# A helical minibinder against a large polyvalent protein-associated domain

The binder covered a patch of strands and loops where aromatic side chains lay beside polar groups and accessible backbone. This surface belonged to a large polyvalent protein-associated domain-containing protein from the Microgenomates group.

Target sequence: MAKGKRKSKFDKARDKAHRFYFNKWRGNEKTTPAFGQKIRVTRSGWNHLINPYHKRTKVEQARRFEVLPLARKLLEEAQTFQEHRKDNFGHYFAFVGYVGGRKIKVVVRSKTFHGQKFFFSVMIVL

Starting minibinder, 66 residues: RERVDRAAAELKRIARENPGDPRVARAVIATLNSIRASIYKSGDIDLLDHHLRRYKEVTDLLEELA

Computed backbone of the complex, before any changes:
Amino acid sequence: MAKGKRKSKFDKARDKAHRFYFNKWRGNEKTTPAFGQKIRVTRSGWNHLINPYHKRTKVEQARRFEVLPLARKLLEEAQTFQEHRKDNFGHYFAFVGYVGGRKIKVVVRSKTFHGQKFFFSVMIVL
Amino acid sequence: RERVDRAAAELKRIARENPGDPRVARAVIATLNSIRASIYKSGDIDLLDHHLRRYKEVTDLLEELA
């Protein structure tokens, strides 16, 4: 079936984001000024990003894939986070900023308040 | 809590007295960031959440005045 071999725009965006996430970003994390630590990029964070329970359209999900490199840039440059929430599963810190002409929000998660921070999500702020 | 509220009120006053001045906006944001960093290191989660609400109020005002 030739359709599956001819990549859609969504498939191209996902594949490029996957390569960036696992080959360029993961293992090459830099210290985030806001926390004074590296925010770790993990398989769990990728699985959360792509989880179908979010029920995003393919267009919306492709846009998140496309801005993933900007999420890295925001976390490396931001001096502070703007939002914090706590639930039974831990702490969530949100960074909101303009990068590459887009306003984006990046969420970082940790089990404890001062503990290791993990990339959790990225979205475009409308 | 009282100190965070006083700081936010003072920063709002400064912003209103100098509308659209990027040097003032930068100084206000730097002060907010310094307070946030101190509170984060302290581990006082409730104070952090309170400060972040005030932080947003001040930055919204700066954006309105710009």
């Amino acid at each position: 079936m030739a359709k599956g071999k001819r990549k859609s725009k969504f498939d191209k965006a996902r594949d490029k984001a996957h390569r960036f996430y696992f080959n360029k970003w993961r293992g090459n994390e830099k210290t985030t000024p806001a926390f004074g630590q590296k925010i770790r990029v993990t398989r769990s964070g990728w699985n959360h990003l792509i989880n179908p329970y979010h029920k995003r359209t393919k267009v919306e999900q492709a846009r998140r894939f496309e801005v993933l490199p900007l999420a890295r840039k925001l976390l490396e440059e931001a001096q502070t986070f703007q939002e914090h929430r706590k639930d039974n599963f831990g702490h969530y810190f949100a960074f909101v900023g303009y990068v590459g002409g887009r306003k984006i929000k990046v969420v970082v998660r940790s089990k404890t308040f001062h503990g290791q921070k993990f990339f959790f999500s990225v979205m475009i702020v409308l | 809590r009282e100190r965070v509220d006083r700081a936010a009120a003072e920063l709002k006053r400064i912003a209103r007295e100098n509308p659209g001045d990027p040097r003032v906006a930068r100084a206000v944001i730097a002060t907010l960031n310094s307070i946030r960093a101190s509170i984060y290191k302290s581990g006082d989660i409730d104070l952090l959440d309170h400060h972040l609400r005030r932080y947003k109020e001040v930055t919204d005002l700066l954006e309105e005045l710009a």

All structures and outcomes here were computed, and none was checked by experiment. Each variant was made from the current lead, the best design up to that point, and compared with it. Substitutions always refer to the binder.

## Helix 2 and the loop around target T80

The first variant was R36Q/D49A/L52D. On helix 2, R36 had lain against target T80 and F81, hydrogen bonding to T80 and the A34 backbone. On helix 3, D49 had bonded to target H84, and L52 had covered target F81 through H84. The substitutions were expected to weaken the complex, and no reliable binding arrangement emerged. Putting a carboxylate in a leucine's place may have been costly, but its effect was not isolated.

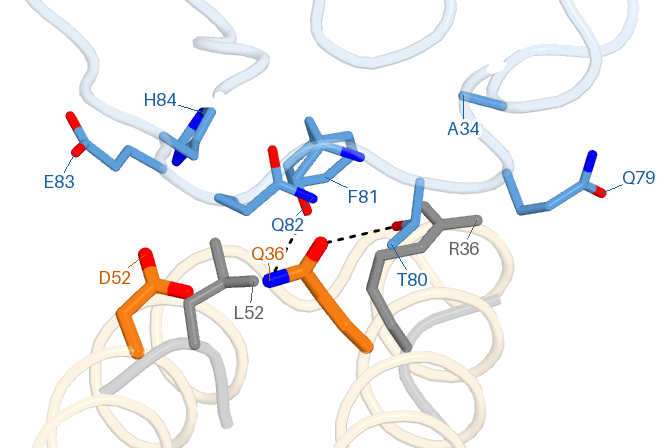
R36Q and L52D near target A34, T80, F81 and H84, with old side chains gray, new ones orange and target residues blue. These views use one predicted model apiece and draw its polar contacts as dashes; the text follows the consensus of the predictions, so the two can differ.

N33D changed an asparagine that rested against target T80. Predicted binding was impaired, and the binder's placement became uncertain. The two side chains are nearly the same size, so the added charge or lost amide donor was the likely cause.

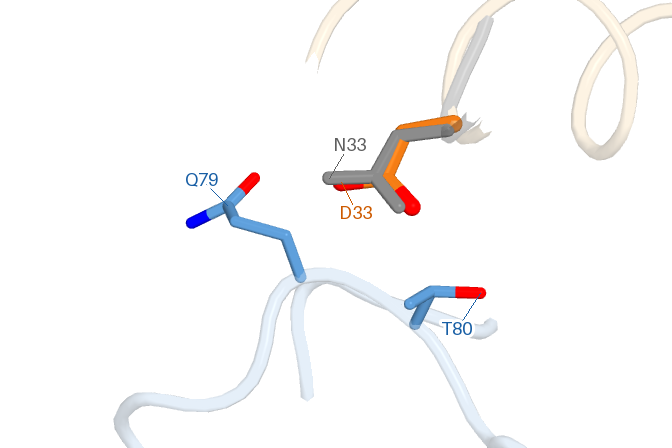
N33D overlaid on the earlier pose, beside target Q79 and T80.

R36N/A37N replaced the arginine that reached target A34, T80 and F81, along with an alanine that had no steady contact. The predicted effect was much stronger binding, and this variant became the current lead. Both asparagines hydrogen bonded to target T80, while N36 also bonded to the target backbone at F81 and N37 to that at Q79. Binder Y55 gained contact with target Q82. Short amides, able to donate and accept hydrogen bonds, apparently suited this loop, though the credit belonged to the pair.

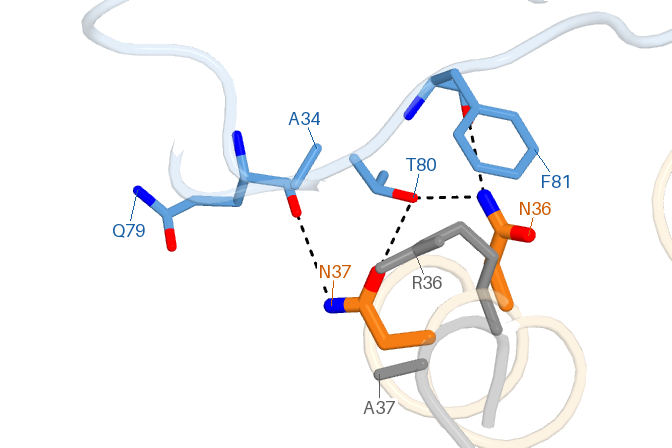
R36N and A37N with target A34, Q79, T80 and F81.

## The aromatic patch around target F81 and F113

N33D/K41I/G43F altered the asparagine beside target T80 and two peripheral residues: K41 had grazed target H114, and G43 had grazed target F113 and H114. The complex was expected to be much weaker, and could not be modelled with confidence. N33D had already been unfavorable alone, and a ring in the binder's loop may have added strain.

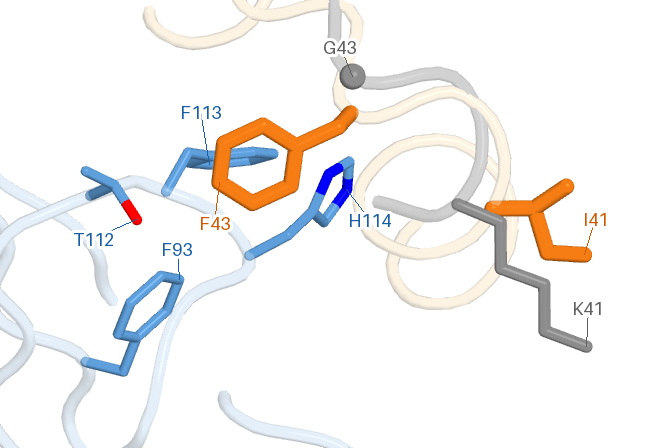
G43F and K41I overlaid on the earlier pose, near target F93, F113 and H114.

L48W enlarged a leucine nestled among target F81, H84 and F113. Modelled binding was severely impaired, with no dependable pose. The space that held leucine was probably too tight for a rigid indole.

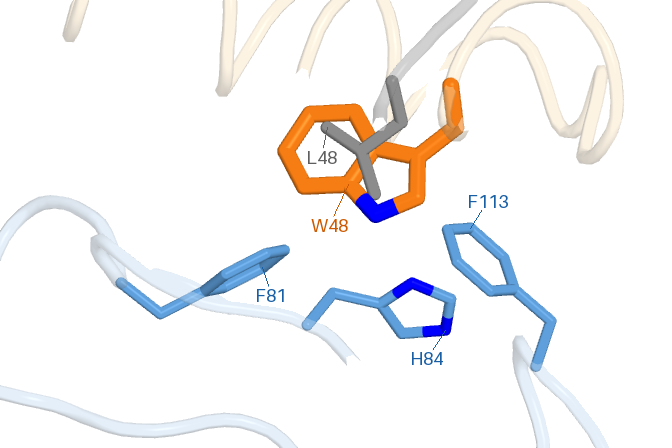
L48W among target F81, H84 and F113.

In N37A/Y40N/E63Y, the old N37 had bonded to target Q79 and T80, and E63 had only brushed target K103. Y40 had sat among target F35, F81, F93, F113 and H114, hydrogen bonding to K117 and, through its own backbone, to H114. The expected effect was far weaker binding. No trustworthy structure resulted, but removing both the ring and the N37 amide offered a plausible explanation.

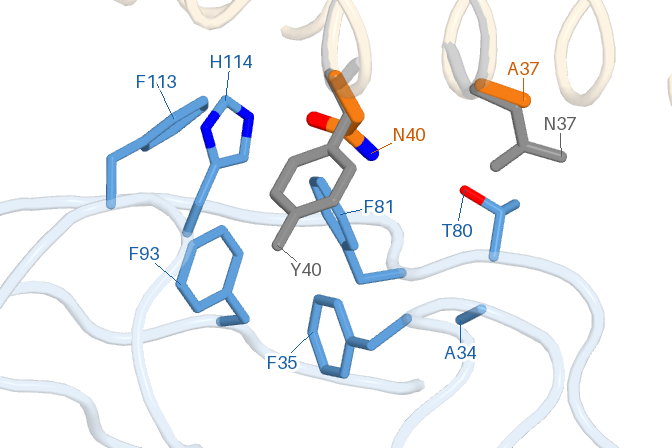
Y40N and N37A overlaid on the earlier pose, with target F35, T80, F81, F93 and F113.

N36T/Y40F/L52M changed the asparagine bonded to target T80 and F81, the tyrosine in the aromatic patch, and the leucine over target F81 through H84. These substitutions were expected to weaken the complex greatly. F40 kept the aromatic contacts but lacked the bond to target K117, T36 touched the loop without hydrogen bonding, and M52 missed target H84. Binder N37 also lost its bond to target Q79. A new hydrogen bond from N33 to target T80 and a salt bridge from E63 to target K103 apparently could not compensate.

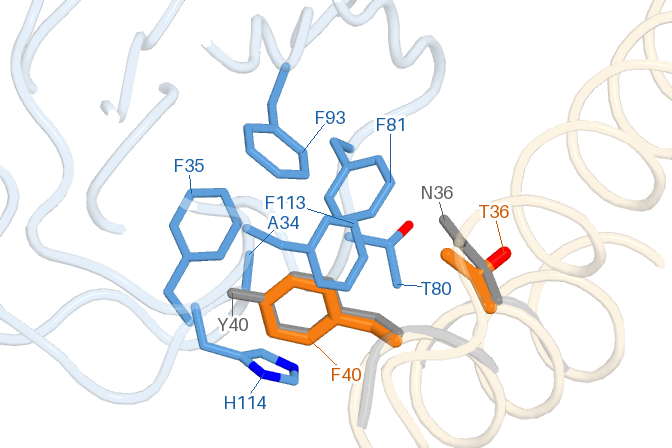
Y40F and N36T with target F35, T80, F81, F93 and F113.

A15V/N36G/L48A combined a helix 1 position lacking steady contact with the asparagine on the target's T80 loop and the leucine among target F81, H84 and F113. Computed binding was heavily impaired. V15 still had no steady partner, G36 only skimmed target T80, and A48 scarcely reached target F113. The shortened residues probably gave up too much hydrogen bonding and buried surface.

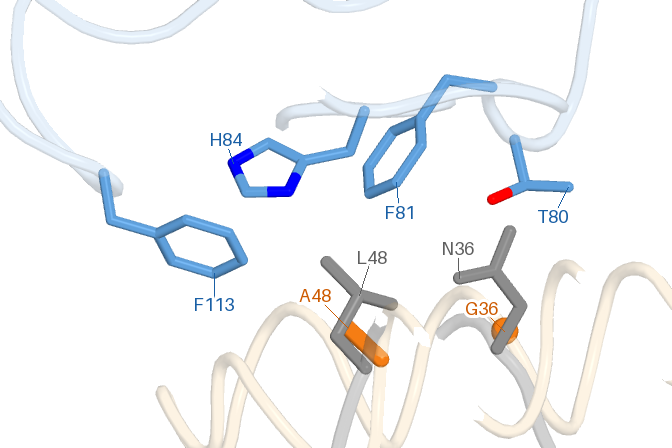
L48A and N36G with target T80, F81, H84 and F113.

Y40I/D49M replaced the tyrosine in the aromatic patch and the aspartate bonded to target H84. The predicted effect was much weaker binding, and the docking was unresolved. Isoleucine, though hydrophobic, may have been a poor substitute for a flat ring with a hydroxyl.

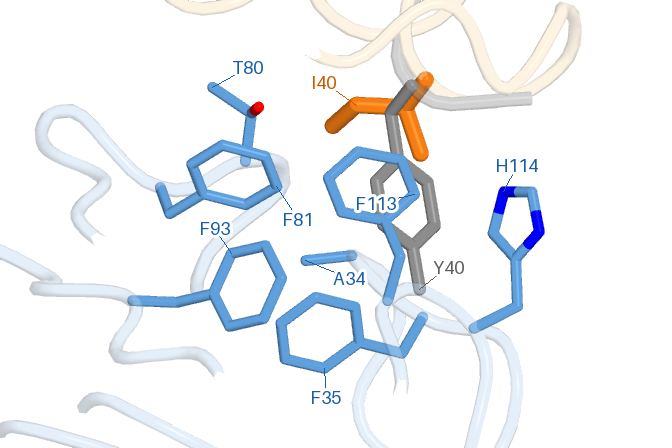
Y40I overlaid on the earlier pose, among target F35, F81, F93, F113 and H114.

Y40V/L48S/L52Y changed three residues that all leaned on target F81, the first two also on F113. The complex was expected to weaken sharply, and no convincing pose was found. Valine and serine presumably left much of the aromatic patch uncovered.

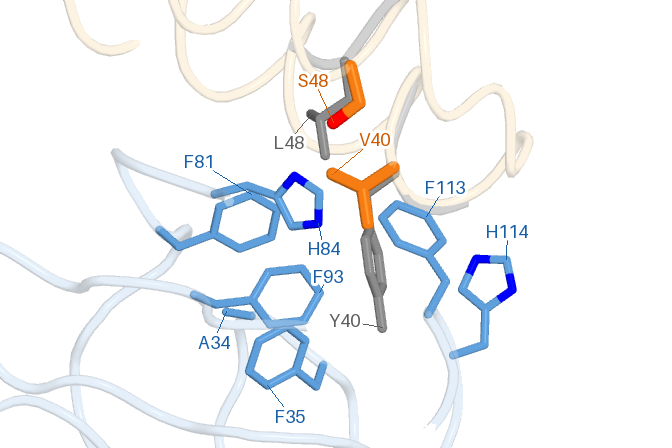
Y40V and L48S overlaid on the earlier pose, near target F35, F81, H84 and F113.

## Helix 3 and the loop leading into it

E63D shortened the glutamate that brushed target K103. Predicted binding was essentially unchanged, and the current lead kept E63. D63 made no steady contact, suggesting that this marginal interaction had contributed little.

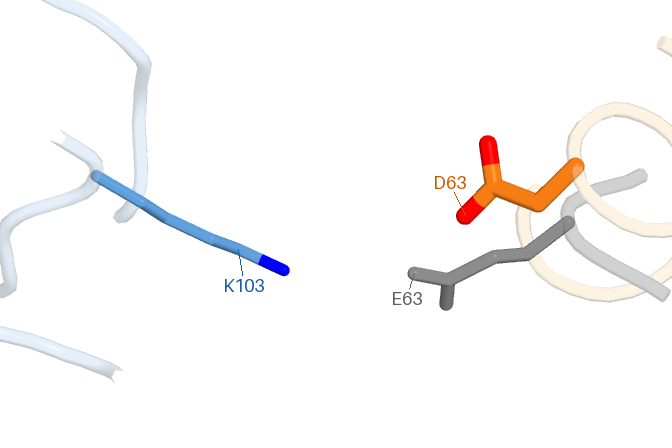
E63D near target K103.

In I45M/L48Y/L52Y, the old I45 had touched target F113, while the leucines together had covered target F81 through H84 and F113. The computed effect was far weaker binding, with no reliable placement. Crowding by the tyrosines would be consistent with L48W, although no single substitution could be blamed.

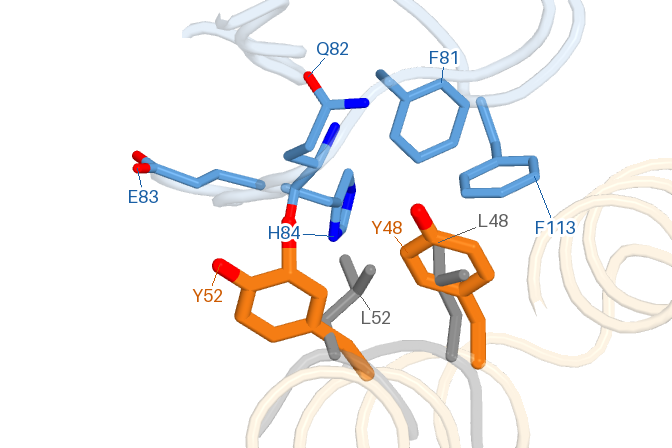
L52Y and L48Y with target F81, Q82, E83, H84 and F113.

G43I added a branched side chain at the loop glycine that grazed target F113 and H114. This alone was expected to weaken the complex greatly, and the pose was uncertain. Glycine's faint contacts did not explain so large a loss. The turn may have needed its backbone freedom or its small size.

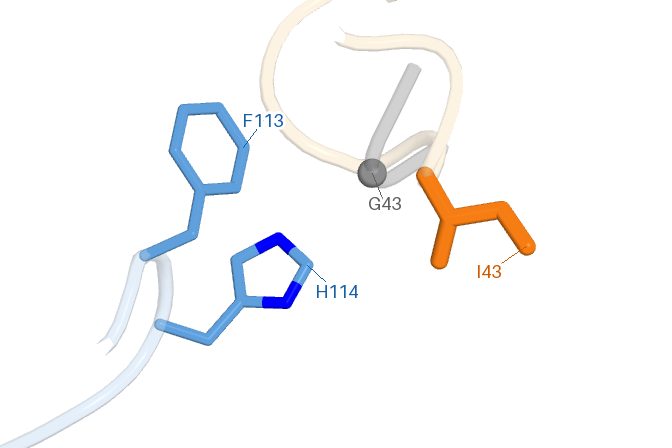
G43I overlaid on the earlier pose, beside target F113 and H114.

## The polar contacts and the binder's periphery

In N36F/D49E/E63P, the old N36 had bonded to target T80 and F81, D49 had bonded to target H84, and E63 had lain near target K103. Modelled binding was severely impaired, and the contacts could not be assigned. Phenylalanine could not supply the amide's hydrogen bonds, and proline may have disturbed the end of helix 3.

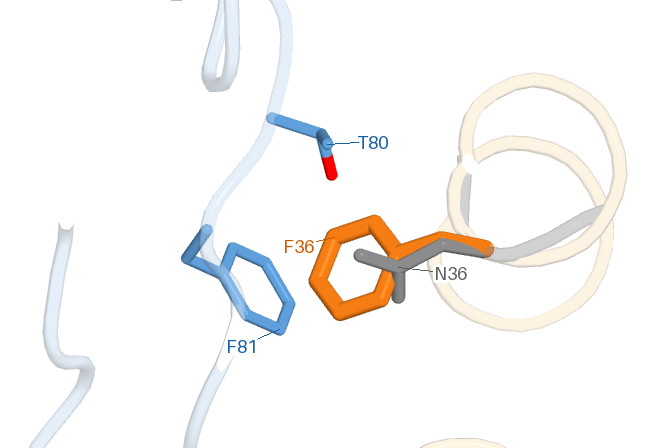
N36F overlaid on the earlier pose, beside target T80 and F81.

Y40Q changed only the tyrosine that filled the aromatic patch and bonded to target K117. The expected effect was much weaker binding. Q40 still touched target F35, F81 and F113 and found a hydrogen bond to the A34 backbone, but lost F93, H114 and K117. Binder N36 also stopped resting against target F81. A flexible amide seemed unable to replace the broad ring and its hydroxyl.

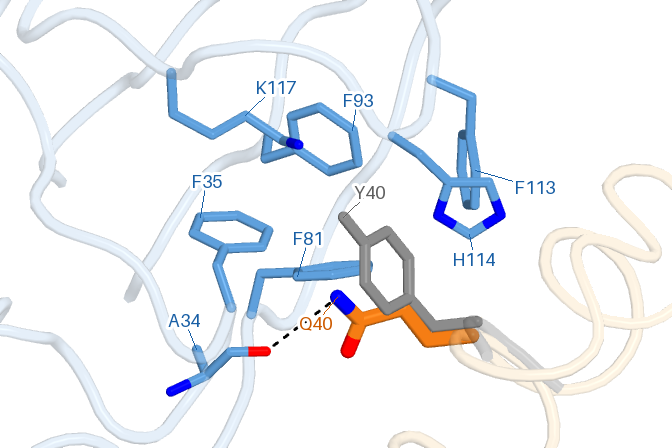
Y40Q with target A34, F35, F81, F93, F113, H114 and K117.

R1M replaced the binder's first residue, which had no steady contact with the target. It was expected to strengthen the complex, and joined R36N/A37N in the current lead. M1 made no steady contact either, so the interface did not explain the gain.

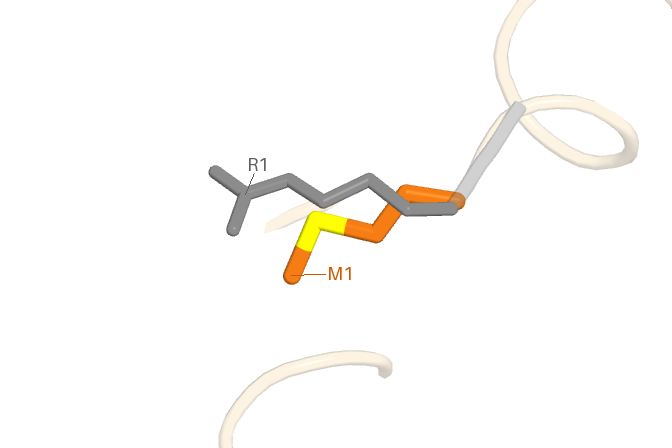
R1M, with no target residue close enough to be drawn.

N33Y/L52K changed the asparagine against target T80 and the leucine over target F81 through H84. Computed binding was greatly impaired, leaving no well-defined pose. Bulk beside the target loop, charge at a packing position, or both may have been responsible.

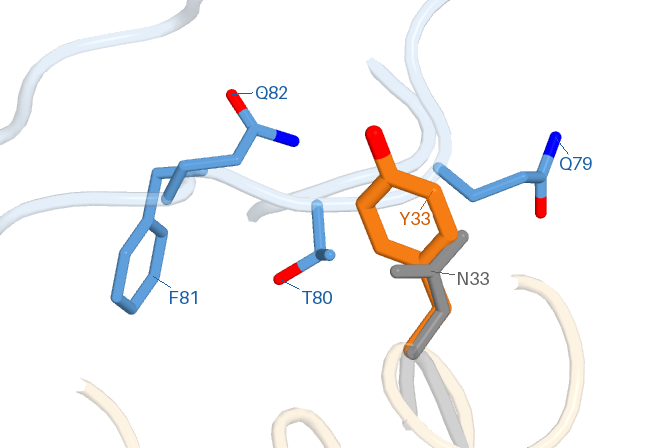
N33Y overlaid on the earlier pose, near target Q79, T80, F81 and Q82.

## The strand around target H84

D49H/H51F/E64R replaced the aspartate bonded to target H84 and two helix 3 residues without steady contacts. The predicted effect was stronger binding, and all three substitutions entered the current lead. H49 lay against target H84 and hydrogen bonded to both its side chain and its backbone. Binder Y55 gained contact with target T80, while L52 lost contact with target H84. Since F51 and R64 had no steady partners, H49 was the most plausible contributor, but it was not tested alone.

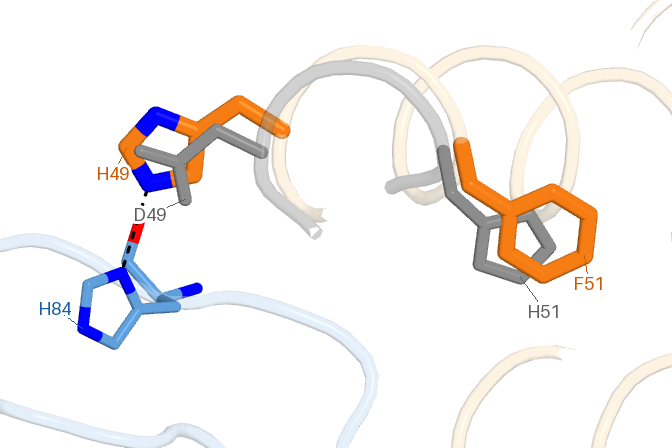
D49H and H51F with target H84.

G43P/L48R/H49Y changed the glycine near target F113 and H114, the leucine among target F81, H84 and F113, and the histidine paired with target H84. The complex was expected to be far weaker, and its geometry remained unsettled. Proline may have distorted the turn, arginine may have been too long and polar for the leucine's site, and tyrosine may have missed the histidine's bonds.

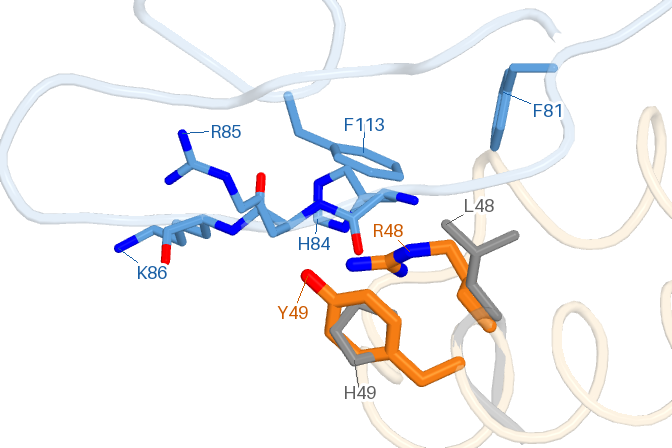
L48R and H49Y overlaid on the earlier pose, near target F81, H84, R85, K86 and F113.

## The interface as a whole

The best design carried R1M/R36N/A37N/D49H/H51F/E64R. Its predicted binding was far better than that of the starting design, and its interface was modelled with confidence.

Final sequence: MERVDRAAAELKRIARENPGDPRVARAVIATLNSINNSIYKSGDIDLLHHFLRRYKEVTDLLERLA

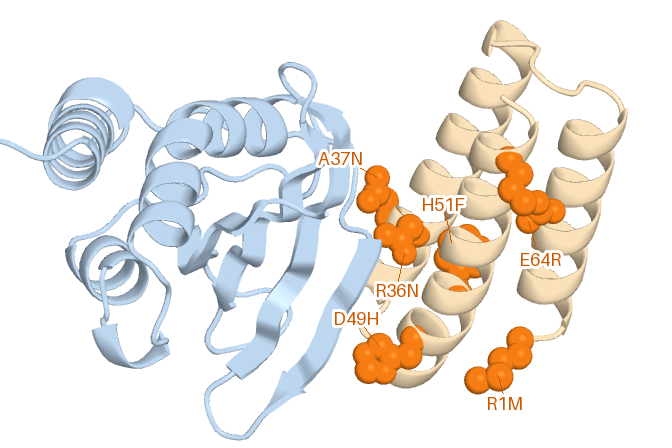
The final complex, with the target pale blue, the binder pale orange and side chains that differ from the start as orange spheres.

On helix 2, the predictions favored asparagines together at binder positions 36 and 37, bonding to target T80 and the backbone on either side. They also favored tyrosine at 40, with its ring in the aromatic patch and its hydroxyl reaching target K117. On helix 3, they favored leucines at 48 and 52 over target F81, flanked by I45 against target F113 and Y55 against target T80 and Q82. Histidine at 49, facing target H84, was favored in the company of F51 and R64, and methionine at 1 helped for no visible reason.

The clearest things to avoid, each unfavorable alone in the predictions, were aspartate at 33, glutamine at 40, isoleucine in place of the glycine at 43, and tryptophan at 48. Combined variants also argued, less directly, against other replacements of binder N36, Y40, G43, L48 and L52. Overall, the models preferred short hydrogen-bonding side chains along the target's accessible backbone and closely fitted, largely nonpolar ones over its aromatic patch.